# Redesigning a minibinder for aminopeptidase N

The target is aminopeptidase N from Sphingomonadales, possibly a single domain of it: MVAFFADRAGMDLPRGGYTQLLVPGREAQETMSFSLIGRGELDRETDEPEAAWVIAHELAHQWWGNRVTTETWRDFWLNEGVAVFMTAAWKQERFGNTTYAKEIEILRGRRAQLIERGWDKPLAWSGDYPSLGYRRAVQYSKGALFLVELRAAIDEKAFWSGLRAYTRSFAGKTVVSRDFQKAMETASGSDLSAIFGEWVYGPAEA

The starting minibinder: MLSKRIEEVLEEARKGGGDDAIDPLFFALRIARIRFKDNPEFQEEAQKVVQKLVKNGDEDVLEAFEELLEIVKKFEQ

A model of the two together, with the target as the first chain:
Amino acid sequence: MVAFFADRAGMDLPRGGYTQLLVPGREAQETMSFSLIGRGELDRETDEPEAAWVIAHELAHQWWGNRVTTETWRDFWLNEGVAVFMTAAWKQERFGNTTYAKEIEILRGRRAQLIERGWDKPLAWSGDYPSLGYRRAVQYSKGALFLVELRAAIDEKAFWSGLRAYTRSFAGKTVVSRDFQKAMETASGSDLSAIFGEWVYGPAEA
Amino acid sequence: MLSKRIEEVLEEARKGGGDDAIDPLFFALRIARIRFKDNPEFQEEAQKVVQKLVKNGDEDVLEAFEELLEIVKKFEQ
């Protein structure tokens, strides 16, 4: 797991910098299986896919979140969407394409609920959500789905090269969505305005 | 100012009574750590907020967020 993320980030895990954070409360009861996050938990295989998801998700934040940090609240999908996507990518590497497809179907189901409720907003939308739960569903699930679509739309090697270049260029800095777009365009040699316009920015304001 | 941006995010977290407030807190914490990366006094004070959060969980997430905001106001002057 650590080796996979370090390779895809293009840099090693920061020395002495892996920090685990837990959120008790109502989510803590559902996330008591998530509270398996610790140094010993990184090496433990589990029969429960949710526990593996939490470990991978929090480890991804050591690069996407802690090292590369979003400048604005509306760009926060770059932290959470990347972490959710990297969890799916890790499961694909570890367990194969069928497991990856199952992870994607879970994300599609969550997005379908947003669409049904009228809250399928662009990832970098600047408006107000009715609650943080709606914002979280966009930033996590739709963010990861965008990365799935982007990975499929460009050359696979270019996708990972772009992620490495992005991560290396902005380590210790803050980013906005356009920084990620520029990195992916440079790596792929493609104009990605249409896919970013559809998923990230939405219609231009008149 | 960074404190003004953080305050706007805290206001959204308050509307839900602290529900799901961990994400906006981590947004604020991460950007503040970068802004003050060369200030060991800031890093020490921010670490105390993180330690309280680890001990107390989401029962005190809004309190931790308000503490972080006050620390940021102190160091951005």
């Amino acid at each position: 797991m650590v080796a996979f993320f370090a390779d895809r980030a293009g840099m090693d895990l920061p020395r002495g910098g892996y920090t685990q954070l837990l959120v008790p409360g109502r989510e803590a009861q559902e996330t008591m299986s998530f509270s398996l996050i610790g140094r010993g938990e990184l090496d433990r295989e589990t029969d429960e896919p949710e526990a593996a998801w939490v470990i991978a998700h929090e480890l991804a934040h050591q690069w996407w979140g802690n090292r590369v940090t979003t400048e604005t609240w509306r760009d926060f999908w770059l932290n959470e969407g990347v972490a959710v996507f990297m969890t799916a990518a890790w499961k694909q590497e570890r367990f194969g394409n069928t497991t990856y497809a199952k992870e994607i179907e879970i994300l599609r189901g969550r997005r379908a609920q947003l669409i049904e409720r009228g809250w399928d907003k662009p990832l970098a939308w600047s408006g107000d959500y009715p609650s943080l739960g709606y914002r979280r569903a966009v930033q996590y699930s739709k963010g990861a789905l965008f990365l799935v679509e982007l990975r499929a739309a460009i050359d696979e090697k270019a996708f990972w090269s772009g992620l490495r270049a992005y991560t290396r260029s902005f380590a210790g800095k803050t980013v906005v969505s356009r920084d990620f777009q520029k990195a992916m365009e440079t790596a792929s040699g493609s104009d990605l305005s249409a896919i970013f316009g559809e998923w990230v920015y939405g219609p231009a304001e008149a | 100012m960074l404190s003004k941006r953080i305050e706007e995010v805290l206001e959204e977290a308050r509307k839900g009574g602290g529900d799901d407030a961990i994400d906006p807190l981590f947004f604020a914490l991460r950007i503040a750590r970068i802004r003050f990366k060369d200030n060991p006094e800031f890093q020490e004070e921010a670490q105390k907020v993180v330690q309280k959060l680890v001990k107390n969980g989401d029962e005190d997430v809004l309190e931790a967020f308000e503490e972080l905001l006050e620390i940021v106001k102190k160091f951005e002057q």

Every structure and binding effect described here is computed, not measured.

## D19F and F26V

What is the expected effect of D19F with F26V, relative to the starting design?

Prediction: binding is likely impaired, so the start remains the parent sequence.

On the binder's second helix, Asp19 grazes target Leu132, while Phe19 only brushes target Glu27 and Arg136, a polar setting for an aromatic ring. Val26 gains packing on target Phe34, so the contacts don't clearly explain the decline.

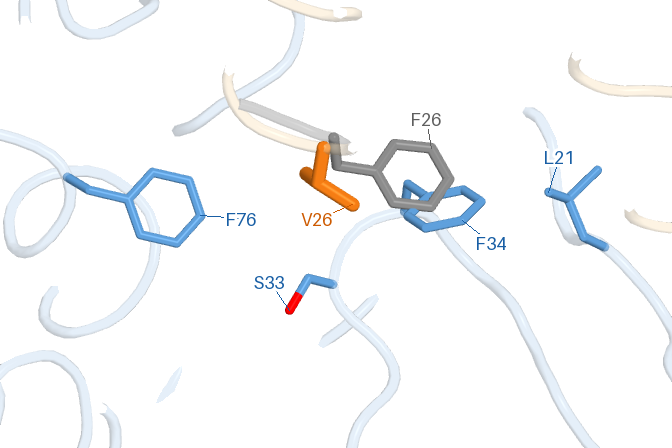
F26V near target Leu21, Phe34 and Phe76, with the old side chain gray, the new one orange and target residues blue. Only one of the repeated predictions is pictured each time, with dashes for its possible hydrogen bonds; the description keeps to bonds found in a majority of the models.

## R5Y, D20E and R30M

Would R5Y, D20E and R30M together help or hurt?

Prediction: they hurt badly, and are dropped.

In the parent sequence, Arg5 hydrogen-bonds to the backbone of target Glu71, Asp20 forms a salt bridge with target Arg136, and Arg30 hydrogen-bonds to target Asn66. Methionine cannot replace that last bond, but the candidate has no reliable modelled placement, and no single change can be blamed.

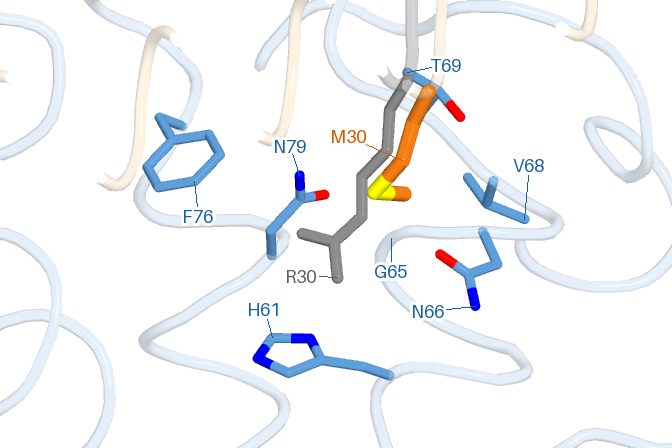
R30M, overlaid on the parent's pose, near target His61, Gly65 and Asn66.

## G16L and V61A

If only predicted improvements make the cut, does G16L with V61A qualify?

Prediction: it qualifies; binding goes up, and this becomes the parent sequence.

Gly16, in the first helix, has no side chain to offer, whereas Leu16 makes a hydrophobic contact with target Leu132. Position 61, in the fourth helix, stays off the interface. The binder also shifts, bringing its Arg30 against target His61 and into a salt bridge with target Glu80. Either gain could contribute.

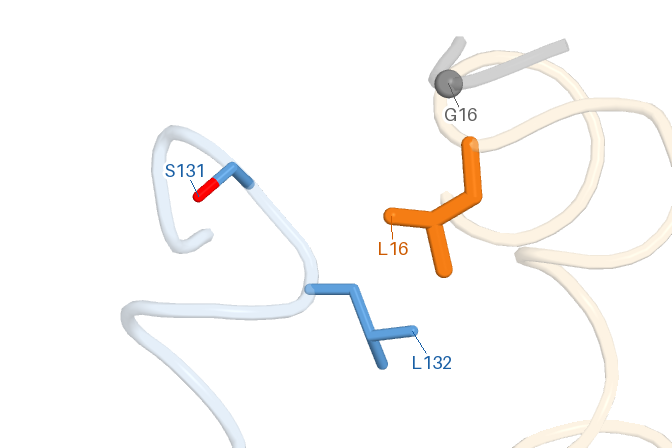
G16L beside target Ser131 and Leu132.

## V9P and I31V

True or false: the V9P, I31V candidate and the parent sequence should bind about equally?

Prediction: true, and the parent stays.

Pro9 rests on target Trp73, as Val9 does. The shorter Val31 only skims target Glu71 and Thr174, which Ile31 packs against. Elsewhere, binder Arg5 loses its hydrogen bond while binder Leu16 gains target Ser131, so losses and gains may cancel.

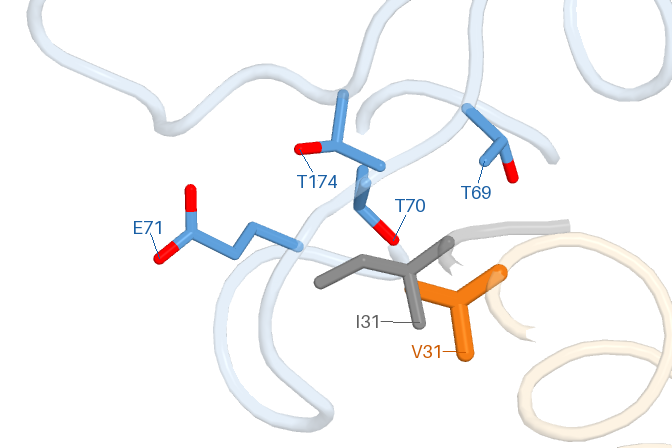
I31V near target Thr69, Thr70, Glu71 and Thr174.

## V9P, K15R and F36L

Is a candidate with V9P, K15R and F36L expected to keep, gain or lose binding?

Prediction: it likely keeps it, leaving the parent unchanged.

Pro9 again sits on target Trp73. Lys15's salt bridge with target Asp128 gives way to a hydrogen bond from Arg15 to the backbone of target Tyr129, plausibly an even trade. Neither residue at binder position 36 engages the target.

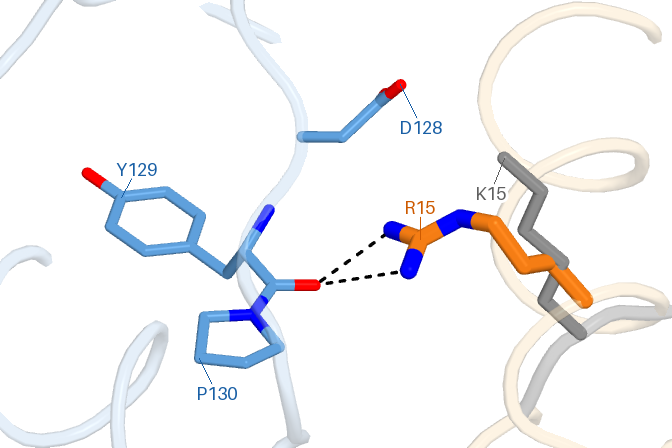
K15R beside target Asp128, Tyr129 and Pro130.

## V9P and P24A

How does V9P with P24A fare against the parent sequence?

Prediction: it fares better, and both changes carry forward.

Pro9 preserves the packing on target Trp73, while Ala24 touches that ring more lightly than Pro24. The binder resettles: its Glu8 gains a hydrogen bond to the Trp73 backbone, and its Glu12 trades a bond with Trp73 for packing on target Asp128. Earlier V9P candidates were neutral, which hints at P24A or the pairing. Alanine may suit the helix better than proline does.

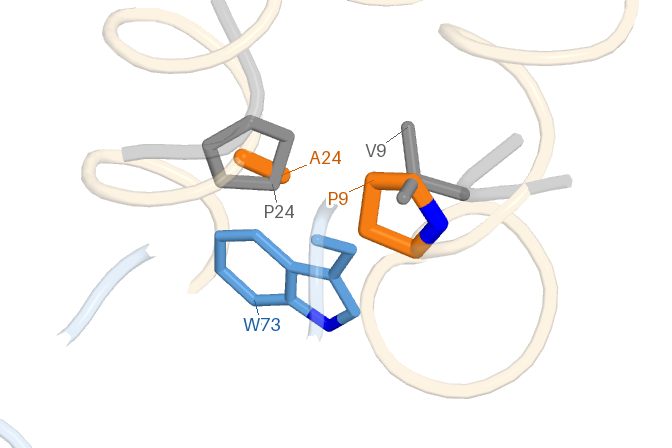
V9P and P24A around target Trp73.

## E8I and Q47M

What binding outcome is expected from E8I with Q47M?

Prediction: likely severely impaired, so neither is kept.

Ile8's hydrocarbon side chain cannot replace Glu8's hydrogen bond to the backbone of target Trp73, and merely grazes that residue. Met47, in the third helix, adds only a faint touch on target Met32. The lost bond is a plausible cause, though untested alone.

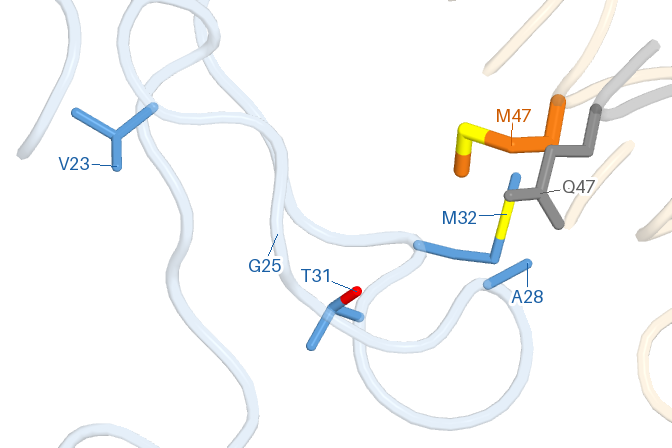
Q47M near target Val23, Ala28 and Met32.

## D20A and V50I

Do D20A and V50I help or hurt the interaction?

Prediction: they hurt, and the parent stands.

Asp20 packs against target Leu132, which the smaller Ala20 hardly reaches. Ile50 loses Val50's slight contact with target Met32, and binder Asp23 and Arg30 also give up some packing. A looser fit may be responsible.

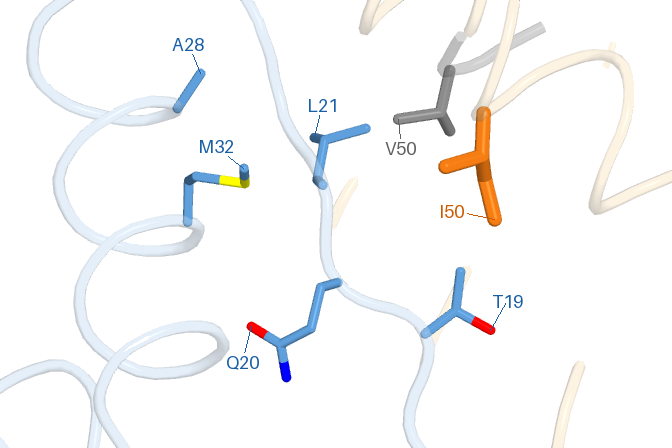
V50I near target Gln20, Leu21 and Met32.

## F27W, I31L and L53K

Does the combination of F27W, I31L and L53K qualify as a predicted improvement?

Prediction: it does; binding rises, making this the new parent sequence.

Like Phe27, Trp27 lies against target Thr72, Trp73 and Phe76, but it also hydrogen-bonds to target Thr70, something a phenyl ring cannot do. Leu31 keeps target Glu71 and adds Thr174, and binder Lys37 gains a bond to the backbone of target Gly172. These gains may outweigh placing Lys53, where leucine made no stable contact, near the positive target Arg26.

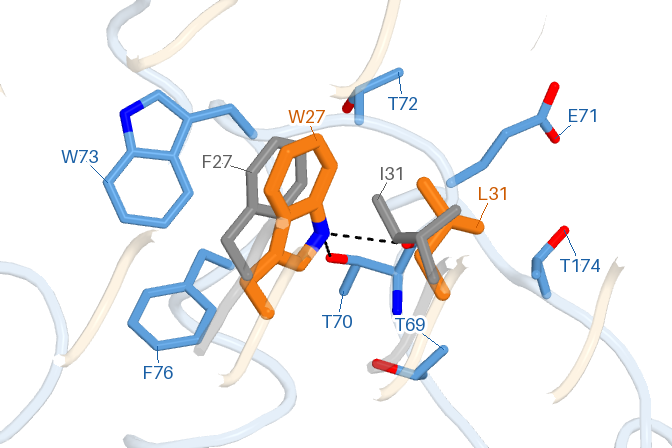
F27W and I31L among target Thr70, Glu71, Trp73, Phe76 and Thr174.

## E12K and K53I

True or false: E12K with K53I leaves predicted binding about where it is?

Prediction: false; the candidate binds worse and is set aside.

Both changes remove a like-charge pairing: Lys12 forms a salt bridge with target Asp128, and Ile53 carries no charge to oppose target Arg26. But Glu12's salt bridge with target Arg135 and its bond to the target Tyr129 backbone disappear, as does binder Glu8's hydrogen bond. That network seems worth more than the relief.

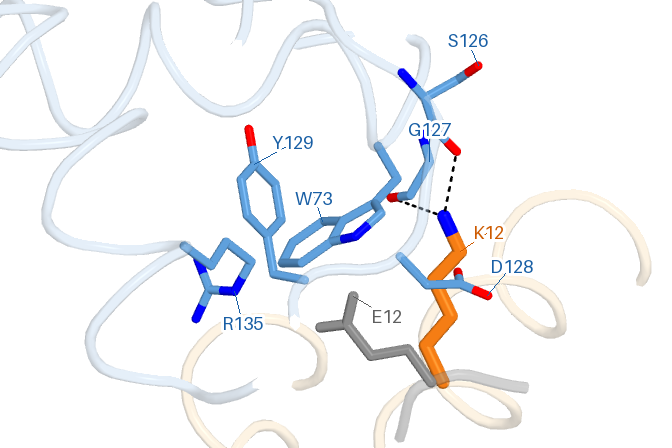
E12K among target Asp128, Tyr129 and Arg135.

## L29E, R33A and K53P

Should L29E, R33A and K53P together keep, gain or lose binding in the model?

Prediction: they likely lose binding, and are discarded.

Binder position 29 has no stable contact either way, Ala33 gives up Arg33's light touch on target Gln20, and Pro53 has no target partner. Proline may disturb the third helix. The pose moves, separating binder Arg30 from target His61 and binder Lys37 from target Gly172.

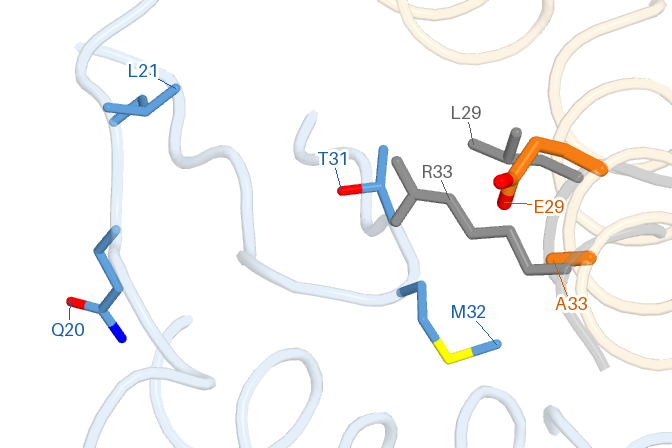
L29E and R33A near target Gln20, Leu21 and Met32.

## F26K, W27F and I34V

How does a candidate carrying F26K, W27F and I34V compare?

Prediction: it fares about equally, so the parent is retained.

Phe27 keeps the aromatic packing but loses the hydrogen bonding to target Thr70. Unlike Phe26, Lys26 reaches target Phe76, though near the like-charged Arg136. Val34 holds Ile34's contacts with target Thr69 and Lys173 and adds Thr174. Tryptophan therefore looks dispensable, at least in this combination.

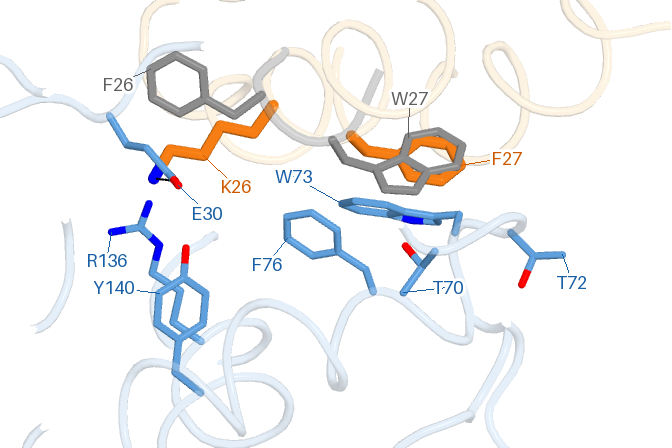
W27F and F26K near target Thr70, Trp73, Phe76 and Arg136.

## R5N and E12Y

What is expected of R5N with E12Y?

Prediction: binding is likely much weaker, and the parent stays.

Asn5 swaps Arg5's salt bridge with target Glu71 for a bond to its backbone. Tyr12 still bonds to the backbone of target Tyr129 but cannot pair with target Arg135, which binder Asp20 and Asp23 take over as the pose shifts. Removing the first helix's charged anchors may be the cost.

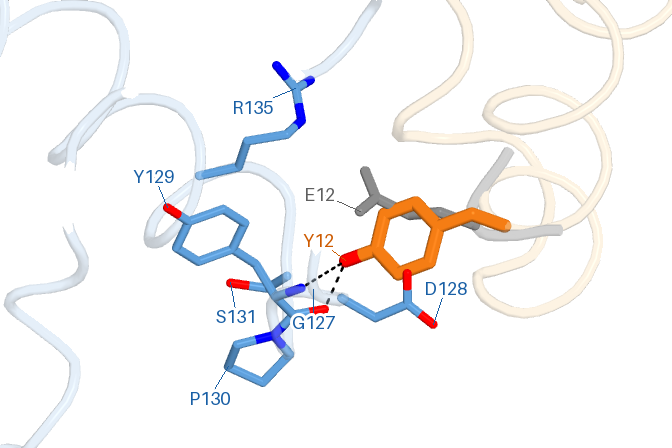
E12Y near target Asp128, Tyr129 and Arg135.

## R30Y and V50T

Would R30Y with V50T help or hurt?

Prediction: it hurts greatly, so both are left behind.

Tyr30 still packs on target Gly65 and Thr69, but loses Arg30's contact with target His61, hydrogen bond to Asn66 and salt bridge with Glu80. Binder position 50 has no stable contact before or after, which points toward the missing arginine.

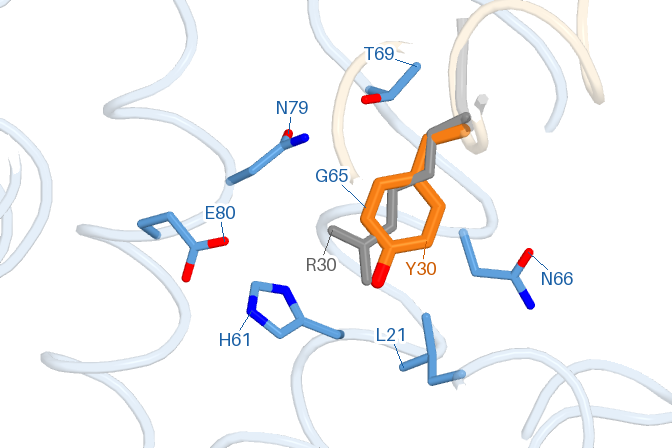
R30Y among target His61, Asn66 and Glu80.

## E11R, L16E and D23E

Do E11R, L16E and D23E make the cut as a predicted improvement?

Prediction: they don't; binding falls sharply, and the parent holds.

Arg11 turns repulsion from target Asp128 into a salt bridge, and Glu16 packs on target Ser131 as Leu16 does. Glu23, however, loses Asp23's hydrogen bond to target Tyr140 and salt bridge with Arg136, while remaining near the target's acidic Glu80. The extra length may not fit.

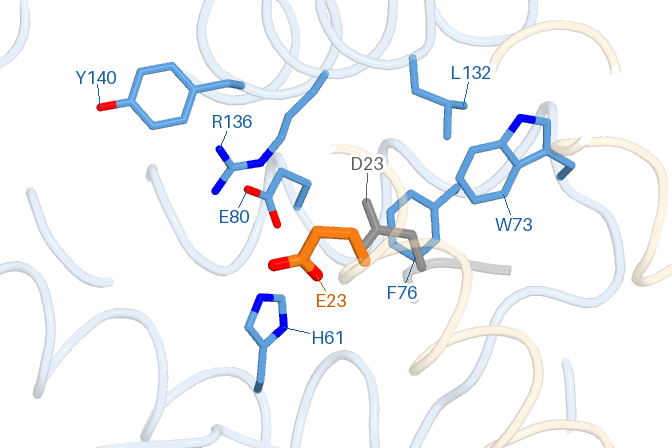
D23E among target Glu80, Arg136 and Tyr140.

## E12D and K37H

True or false: E12D with K37H should bind about as well as the parent sequence?

Prediction: false; it binds far worse and is not adopted.

Asp12 retains the repulsion from target Asp128 but loses Glu12's links to target Tyr129 and Arg135, probably for lack of reach. In a binder loop, His37 loses Lys37's hydrogen bond to target Gly172. Either loss could matter.

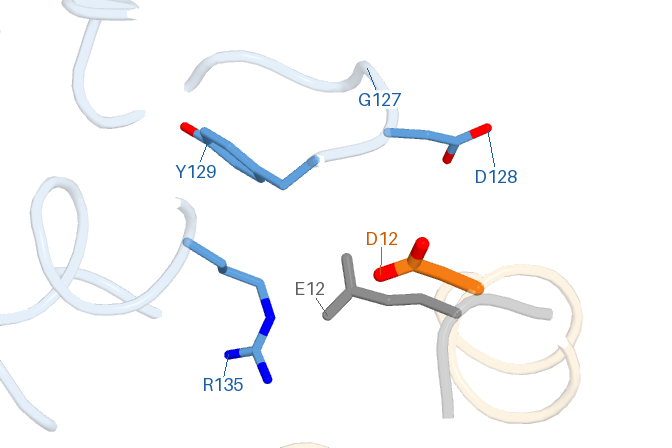
E12D near target Asp128, Tyr129 and Arg135.

## What this target wants

The best design carries V9P, G16L, P24A, F27W, I31L, L53K and V61A. It is predicted to bind far better than the start, with a confidently modelled interface.

Its sequence: MLSKRIEEPLEEARKLGGDDAIDALFWALRLARIRFKDNPEFQEEAQKVVQKKVKNGDEDALEAFEELLEIVKKFEQ

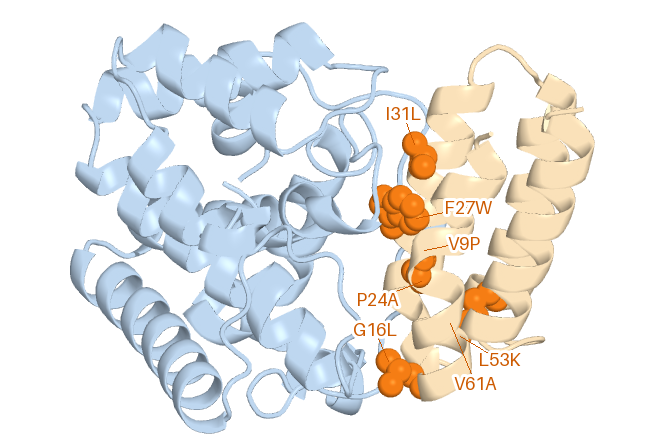
The final complex, with the target pale blue, the binder pale orange and side chains that differ from the start as orange spheres.

The predictions favor an interface carried by the binder's first two helices. At its center, an aromatic residue at binder position 27 rests on target Trp73 and Phe76, with Pro9 also on Trp73. Hydrophobic side chains at binder positions 16, 31 and 34 pack around this core.

They also favor polar side chains of the right charge and length: binder Arg5 for target Glu71, Glu8 for the target Trp73 backbone, Glu12 for target Tyr129 and Arg135, Asp23 for target Arg136 and Tyr140, and Arg30 for target Asn66 and Glu80.

Because changes came in groups, individual credit is uncertain. Still, the predictions argue against removing those anchors, swapping aspartate and glutamate at binder positions 12 and 23, or relieving a like-charge pairing at the expense of the bonds around it.